Refining an antibody Fv against a Burkholderiales nucleotidyltransferase

The starting design was an antibody Fv of 239 residues, set against helices and an adjoining loop of a Burkholderiales nucleotidyltransferase. All structures and binding outcomes here were predicted by computation, and none was measured. Residues are numbered sequentially along each chain, not by an antibody scheme.

Target: MDLVRDPRLYVEDMLGFCNTALAYTRGFDQPGLLADRMRYDATLRNLELIGEACTHVPADIRVLAPTVPWRQVVGTRNRLAHAYLGIDADTVWDIVANELPALRDGLTAPLTKL

Starting design: VH: EVQLVESGGGLVQPGGSLRLSCAASGFTSSKGLGNWVRQAPGKGLEWVGEIGSKSKGYTTHYAESVKGRFTISRDDSKNSLYLQMNSLKTEDTAVYYCARFLSPNQISWFSYLIPDPWGQGTTVTVSS VL: DIVMTQTPLSLSVTPGQPASISCKSSQSYNPNGRPIVVNWVLQKPGQSPQRLIYENSFRSSGVPDRFSGSGSGTDFTLKISRVEAEDVGVYYCMQNSGPTTFGQGTKLEIK

Predicted structure:
């Protein structure tokens, strides 16, 4: 019998990785982040981890946060995990600068309802 | 409201020049490529060219039919895209649209909520 | 250049009936080695083009669910499960994985 992980833990993982990516990028502009190669790669790793955890969030949890772009977050993980698919650096910057806070806020709602 | 508004079209003789402008409002166009597309009367859509973002060095690419005659530029401080058309031919007669096309590696998490805008078009007529 | 070929070039459809448009690309991959993906664009009479489908199969915001896209490799399809009068116009497939190219367009009419 396989143990089923509590689906709240995957949402908490996403939130944790999201907060880590926000912490890594705080105070940077795009040229500064791209020039700091170790920080950029660590940020990409956390975006990938957000998407990996996202793949384990079941549909009955996802409906509690319909504004979260579940499919697109998983899609970013796929592009990061398969380097030949690629993701544009302008798009990475848009995610970290403009979209991570909205994801964080959207994930908080399901946690308060569980 | 997200808008692209083209201007600068008109009647011009073969060999003449025109400069088209495209003003973006309701969104920042700093991400992605800016595009010009044209449509000759009764015909389909034809891509004219593109210009890349500042981070990509504002690189340009053109359709073969316009290469060497048309120049695309952008001014990010004015959120504007430009098309300089020189040595115009009668086959350049068309409605000219500006548009932003996001390629697969340019789609972010929430970008699907913002439609890819097309302008209303500006008409260029090249006639003797 | 990646050539996009649409079939048919014209459709006449009874309201409420399905419609299907095919788009074939001349190659499976762009110059960077990434798979070709297709957007579908509708130009209604007297209007500017508007995007319906992106990345082969995803509907743009506000597009009814009777529109669906599918395909991979070189073969892509747009389907309308039940055609309505407001669906009249010219449908274009396009790719922007390399320099942007459009199909020839498919004119959809109600008979």
């Amino acid at each position: 019998m396989d143990l089923v992980r509590d689906p709240r833990l995957y949402v908490e993982d996403m939130l944790g990785f999201c907060n880590t990516a926000l912490a890594y990028t705080r105070g940077f502009d795009q040229p500064g982040l791209l020039a700091d190669r170790m920080r950029y790669d660590a940020t990409l790793r956390n975006l990938e981890l957000i998407g990996e955890a996202c793949t384990h969030v079941p549909a009955d949890i996802r409906v509690l946060a319909p504004t979260v772009p579940w499919r697109q977050v998983v899609g970013t993980r796929n592009r990061l995990a398969h380097a030949y698919l690629g993701i544009d650096a302008d798009t990475v910057w848009d995610i970290v600068a403009n979209e991570l806070p909205a994801l964080r806020d959207g994930l908080t709602a399901p946690l308060t309802k569980l | 409201e997200v808008q692209l508004v083209e201007s600068g079209g008109g009647l011009v003789q073969p060999g003449g020049s025109l400069r088209l402008s495209c003003a973006a409002s309701g969104f920042t166009s700093s991400k992605g490529l800016g595009n010009w597309v044209r449509q000759a009367p009764g015909k389909g859509l034809e891509w004219v060219g593109e210009i890349g973002s500042k981070s990509k060095g504002y690189t340009t690419h053109y359709a073969e039919s316009v290469k060497g005659r048309f120049t695309i530029s952008r001014d990010d401080s004015k959120n504007s895209l430009y098309l300089q058309m020189n040595s115009l031919k009668t086959e350049d007669t068309a409605v000219y649209y500006c548009a932003r096309f996001l390629s697969p590696n340019q789609i972010s998490w929430f970008s699907y909520l913002i439609p890819d805008p097309w302008g209303q078009g500006t008409t260029v007529t090249v006639s003797s | 250049d990646i050539v996009m070929t649409q079939t048919p070039l014209s459709l006449s459809v009874t309201p409420g009936q399905p419609a299907s448009i095919s788009c074939k690309s001349s190659q499976s991959y762009n110059p960077n080695g990434r798979p070709i993906v297709v957007n579908w664009v509708l130009q209604k009479p007297g209007q500017s083009p508007q995007r319906l489908i992106y990345e082969n199969s995803f509907r743009s915001s506000g597009v009814p669910d009777r529109f669906s896209g599918s395909g991979s490799g070189t073969d892509f399809t747009l389907k309308i499960s039940r055609v309505e009068a407001e669906d009249v116009g010219v449908y274009y497939c396009m790719q922007n994985s390399g320099p942007t190219t459009f199909g020839q367009g498919t004119k959809l009419e109600i008979k």

Heavy-chain CDR-H3 lay at the centre of the site. Its W109 sat among target residues including V73, I95, L100 and L103, while its F110 and Y112 rested on target P69. Heavy-chain K31 and K56 formed salt bridges with target D94 and D88, respectively. Light-chain R34 met the target loop at Y84 and L85, and light-chain F58 leaned on target R71. Each mutant was compared with its parent, the best design up to that point.

Carrying heavy-chain N105G/W109F and light-chain S57D/F58Y, the binder was predicted to attach more firmly, and this mutant became the parent. Heavy-chain F109 lost the tryptophan's hydrogen bond to target T76 but stayed in the hydrophobic pocket, and heavy-chain G105 kept the backbone bonds to target D88 and T91. Light-chain D57 gained a salt bridge and a backbone hydrogen bond with target R71, against which light-chain Y58 still rested. The new charge pair plausibly helped, though no edit was tested alone.

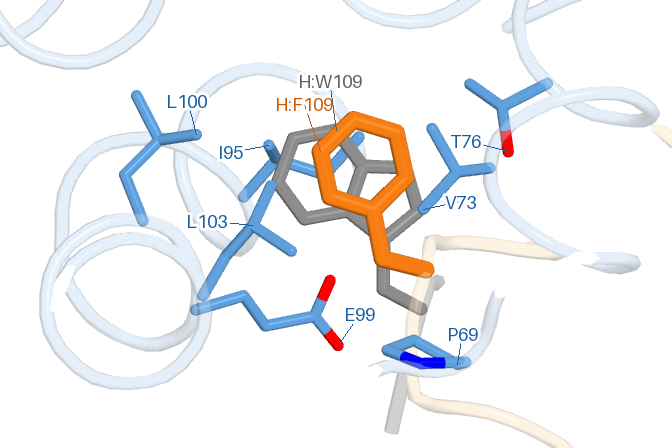
Heavy-chain W109F, with the old side chain gray, the new one orange, and target residues including V73, I95 and L103 blue. Here and below, any dashes link polar atoms that lie close in one sampled model; the text counts only contacts that most of the models share.

With heavy-chain K31S in place, predicted binding fell sharply. Serine hydrogen-bonded to target D94 and touched target D90, but the lysine's salt bridge to D94 was gone. This acidic patch seemed to need a positive charge, for which a neutral hydrogen bond was a poor substitute.

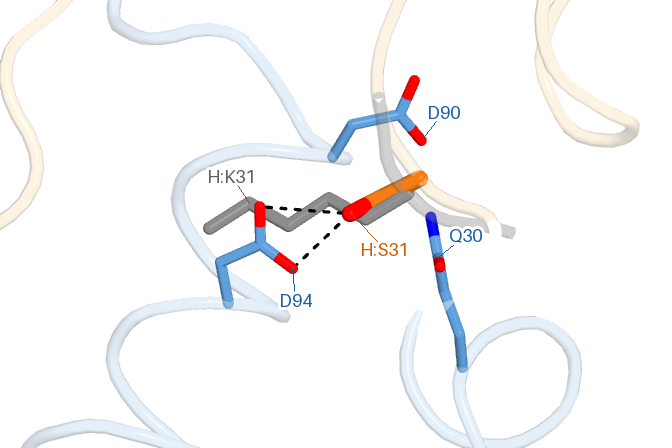
Heavy-chain K31S near target D90 and D94, with the old binder laid onto the new pose.

The combination of heavy-chain P115S and light-chain P35V increased the binder's computed affinity and was carried forward. Light-chain P35 had only grazed target L85, whereas valine lay against target Y84 and bonded to it backbone to backbone. Light-chain R34 also gained a salt bridge with target D88. Proline lacks an amide hydrogen and restricts the backbone, so replacing it may have let the two loops pair. Heavy-chain position 115 had no steady contact before or after, although an indirect contribution remained possible.

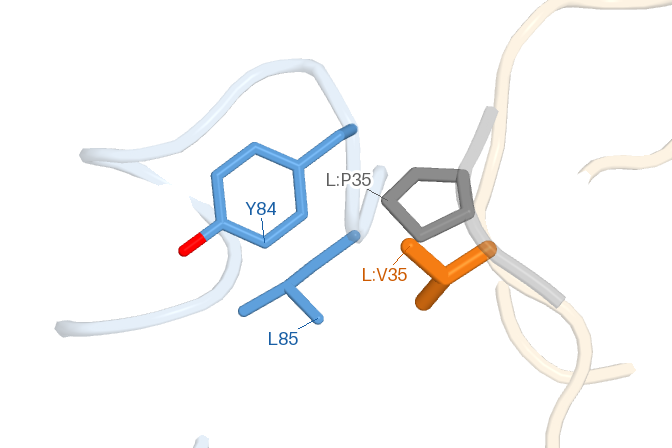
Light-chain P35V beside target Y84 and L85.

For the light-chain V35A/Y54F mutant, binding was expected to decrease greatly relative to the parent. Alanine lost both the packing and the backbone bond with target Y84, and the framework phenylalanine lost the tyrosine's faint contact with target Q72. Valine's bulk may have held the backbones together, but either edit could have caused the drop.

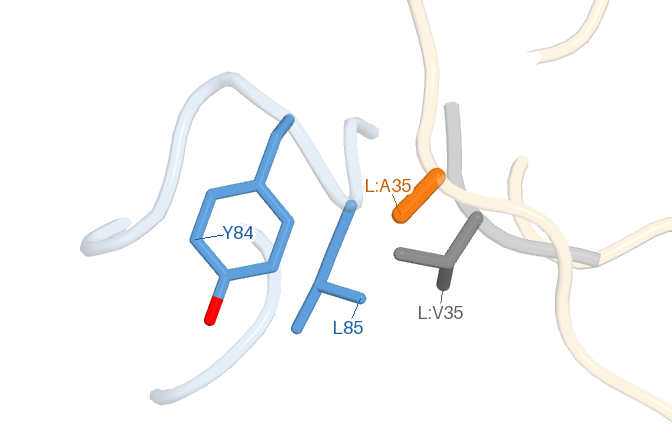
Light-chain V35A beside target Y84 and L85.

Carrying heavy-chain K31E/S55E and light-chain G33Y/R34L, the binder was predicted to attach far less firmly. The heavy-chain edits removed the salt bridge to target D94 and the hydrogen bond to target D90. Light-chain L34 still touched target G86 but could not pair with target D88, and light-chain Y33 found no lasting partner. Removing two positive charges and adding two negative ones probably suited this acidic surface badly.

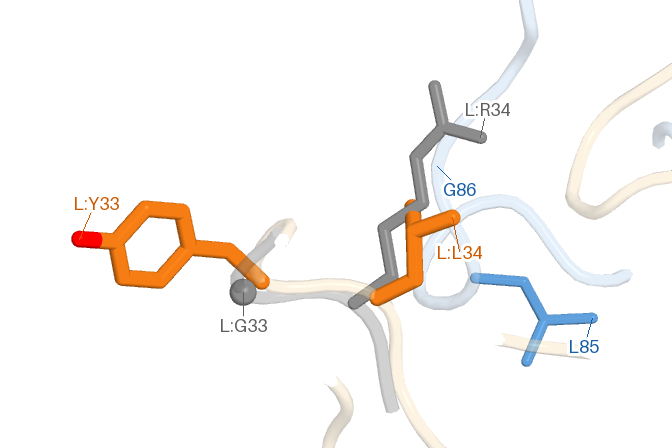
Light-chain G33Y/R34L near target L85 and G86, with the old binder laid onto the new pose.

With light-chain R34G/V35I in place, modelled binding fell. Glycine gave up the arginine's salt bridge to target D88 and only brushed target Y84. Isoleucine lay against target Y84 and L85 but lacked valine's backbone bond. The added hydrophobic contact apparently did not repay these losses.

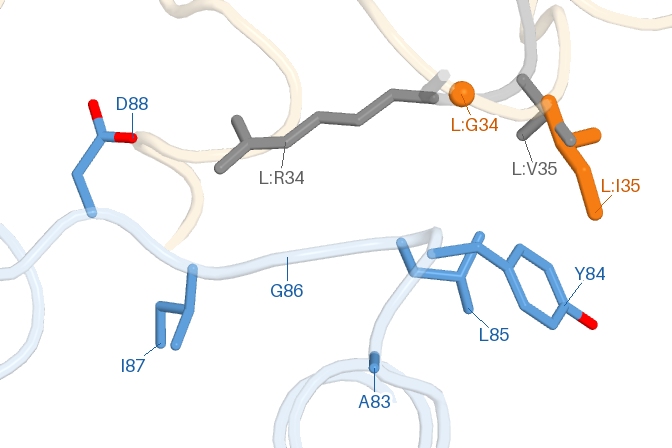
Light-chain R34G/V35I along the target loop from A83 to D88.

The heavy-chain G34M edit greatly decreased the binder's predicted affinity. Neither residue made steady contact with the target, yet the pose shifted: heavy-chain G105 lost its bond to target T91, and heavy-chain S108 left target I95. A large side chain in place of glycine may have disturbed the antibody's own packing, an effect that target contacts alone could not establish.

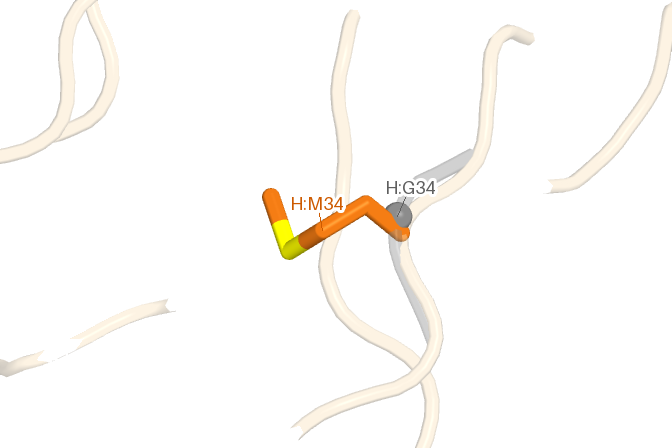
Heavy-chain G34M, with the old binder laid onto the new pose and no target residue close enough to draw.

Once heavy-chain I107W/F109K was introduced, binding was expected to drop far below the parent's. In the parent, the isoleucine had rested on target R79 and the phenylalanine had filled the pocket. The mutant could not be placed reliably, so its contacts were unknown. Burying a charge among nonpolar residues is costly, though the bulky tryptophan may also have interfered.

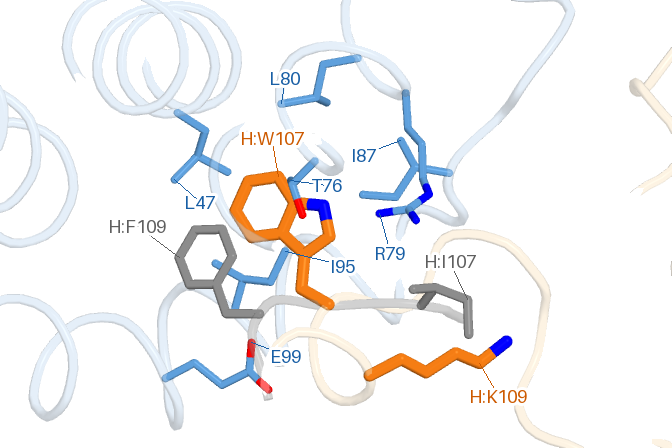
Heavy-chain I107W/F109K laid onto the parent's pose, near target T76, R79 and I95.

Carrying heavy-chain S108L/F109W, the binder was predicted to hold the target much less firmly. No dependable pose emerged. Leucine could not supply the serine's side-chain hydrogen bond to target E99. Since the starting design had accommodated this tryptophan, the leucine or the combined bulk seemed a likelier cause than tryptophan alone.

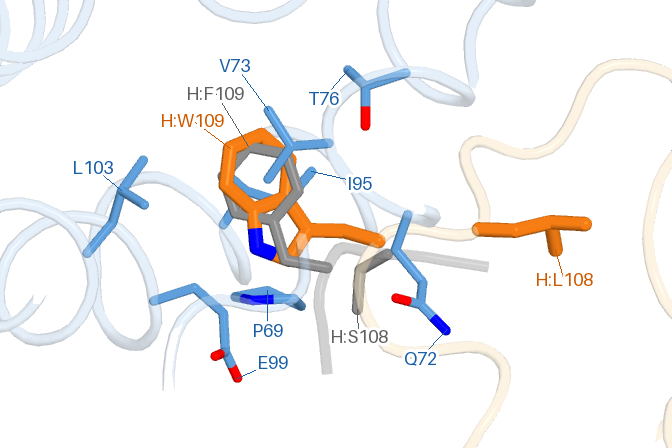
Heavy-chain S108L/F109W with target residues including V73, I95 and E99.

With light-chain E55W in place, predicted binding rose, and this mutant became the parent. Glutamate had formed a salt bridge with target R79. Tryptophan instead lay against target R79 and L85, and light-chain V35 also reached that leucine. An arginine offers a flat charged group and a nonpolar stem, so a broad ring can plausibly gain more by covering it than a carboxylate gains by pairing with it.

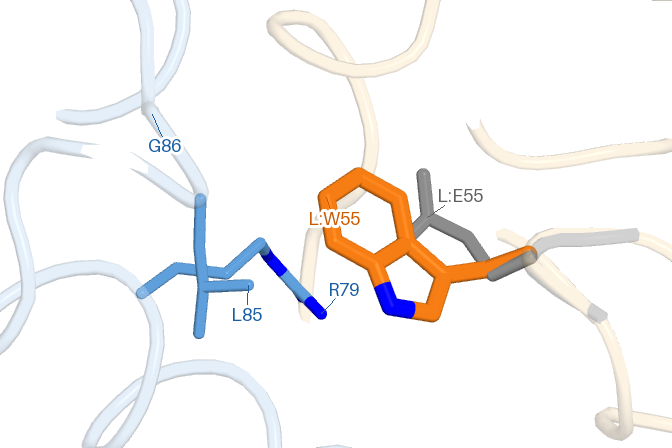
Light-chain E55W beside target R79, L85 and G86.

Together, heavy-chain Q106A and light-chain R34G/W55E/Y58F greatly decreased computed affinity. Light-chain E55 recovered its salt bridge to target R79 at the expense of the tryptophan's packing, light-chain G34 lost the bridge to target D88, and light-chain V35 lost its backbone bond to target Y84. Contacts at the other two edited positions were unchanged. Reversing the previous gain probably explained part of the fall.

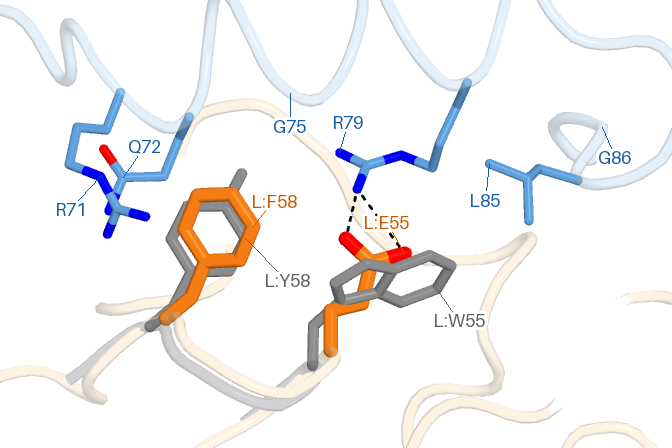
Light-chain W55E/Y58F near target R71, Q72, R79 and L85.

For light-chain R34G alone, binding was expected to decrease relative to the parent. The arginine's salt bridge to target D88 and its packing against target Y84 and G86 gave way to a glancing contact with Y84. Neighbouring light-chain V35 also lost its backbone bond, suggesting that arginine both supplied a charge and steadied the loop.

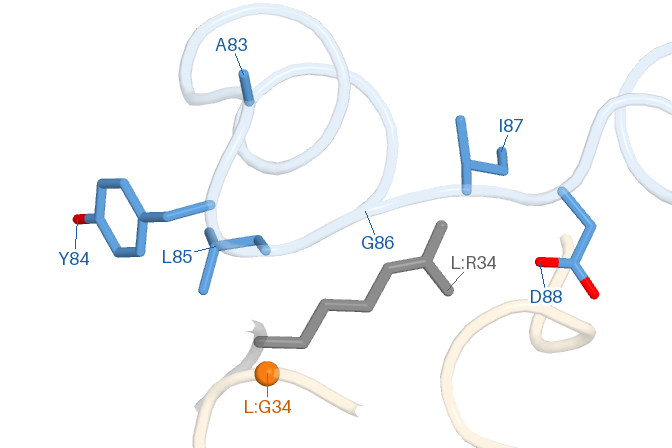
Light-chain R34G beside target Y84, G86 and D88.

Carrying heavy-chain F110W and light-chain R34N/Y54E/D57G, the binder was predicted to attach far more weakly. Its placement was too uncertain for new contacts to be read. The edits removed side chains that had paired with target D88 and R71, and enlarged a ring that had fitted against target P69, E99 and A102. Their separate effects could not be resolved.

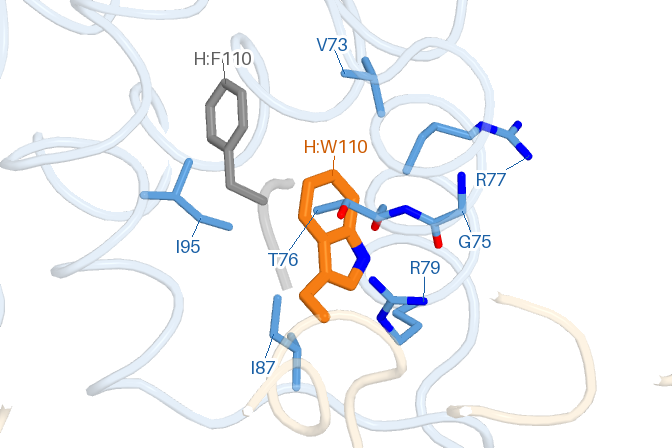
Heavy-chain F110W in the mutant laid onto the parent's pose, near target V73, T76, R79 and I95.

With heavy-chain S103R/F109N in place, modelled binding fell steeply. Arginine found no stable partner where serine had grazed target D88. Asparagine made hydrogen bonds with target Q72, V73 and R79 but abandoned the ring's contacts with target I95 and L103. New polar bonds seemed unable to replace a filled hydrophobic pocket.

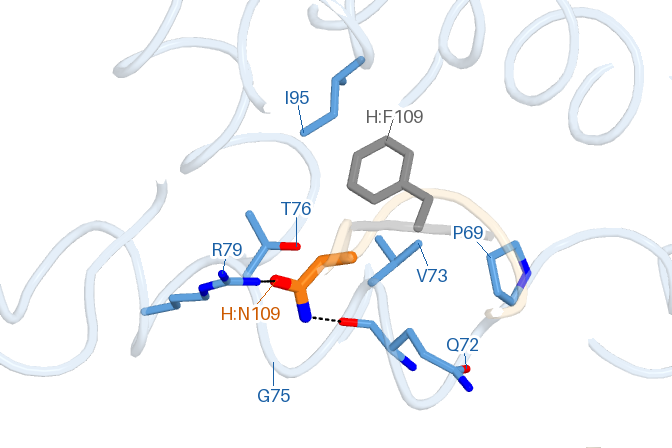
Heavy-chain F109N among target Q72, V73, T76 and R79.

The heavy-chain P104Y/F109L change greatly decreased predicted affinity. Leucine kept much of the pocket contact but did not reach target L103. Tyrosine settled against target R79, where proline had only skimmed target G86, and the light chain lost its salt bridge to target D88 and its backbone bond to target Y84. An underfilled pocket, a displaced light-chain loop or both could have been responsible.

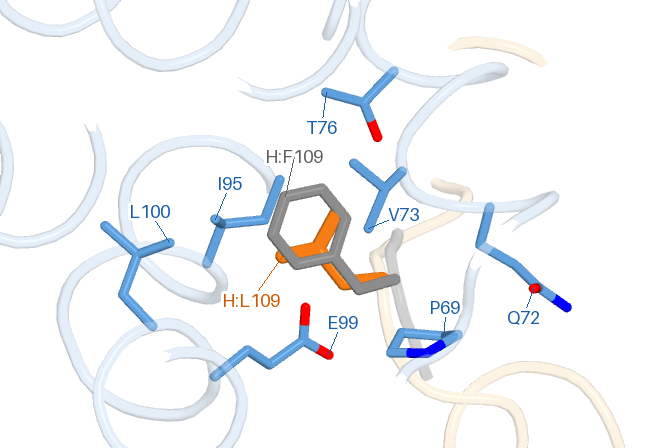
Heavy-chain F109L among target V73, T76, I95 and E99.

The best design overall was the parent established by light-chain E55W. It carried heavy-chain N105G/W109F/P115S and light-chain P35V/E55W/S57D/F58Y, had a confidently modelled interface, and was predicted to bind far better than the start.

Final design: VH: EVQLVESGGGLVQPGGSLRLSCAASGFTSSKGLGNWVRQAPGKGLEWVGEIGSKSKGYTTHYAESVKGRFTISRDDSKNSLYLQMNSLKTEDTAVYYCARFLSPGQISFFSYLISDPWGQGTTVTVSS VL: DIVMTQTPLSLSVTPGQPASISCKSSQSYNPNGRVIVVNWVLQKPGQSPQRLIYWNDYRSSGVPDRFSGSGSGTDFTLKISRVEAEDVGVYYCMQNSGPTTFGQGTKLEIK

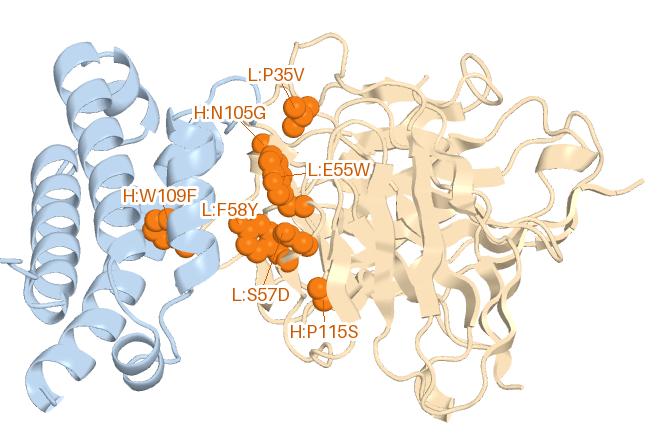
The whole final complex, with the target pale blue, the binder pale orange, and side chains that differ from the start as orange spheres.

Against this target, the predictions favored a hydrophobic centre surrounded by matched charges. At the centre were heavy-chain F109, in the pocket lined by target V73, I95 and L103, and heavy-chain F110 on target P69, with the small polar heavy-chain S108 bonding to target E99. Around them, positive side chains at heavy-chain 31 and light-chain 34 faced target D94 and D88, and tryptophan at light-chain 55 covered target R79 and L85. Single edits supported those three preferences. Valine at light-chain 35 against target Y84 and aspartate at light-chain 57 against target R71 were supported only in combinations, as were the central residues. The predictions disfavored removing positive charge near the acidic patch and placing a bulky residue at heavy-chain G34, along with combinations that made heavy-chain 109 smaller or polar or enlarged its neighbours.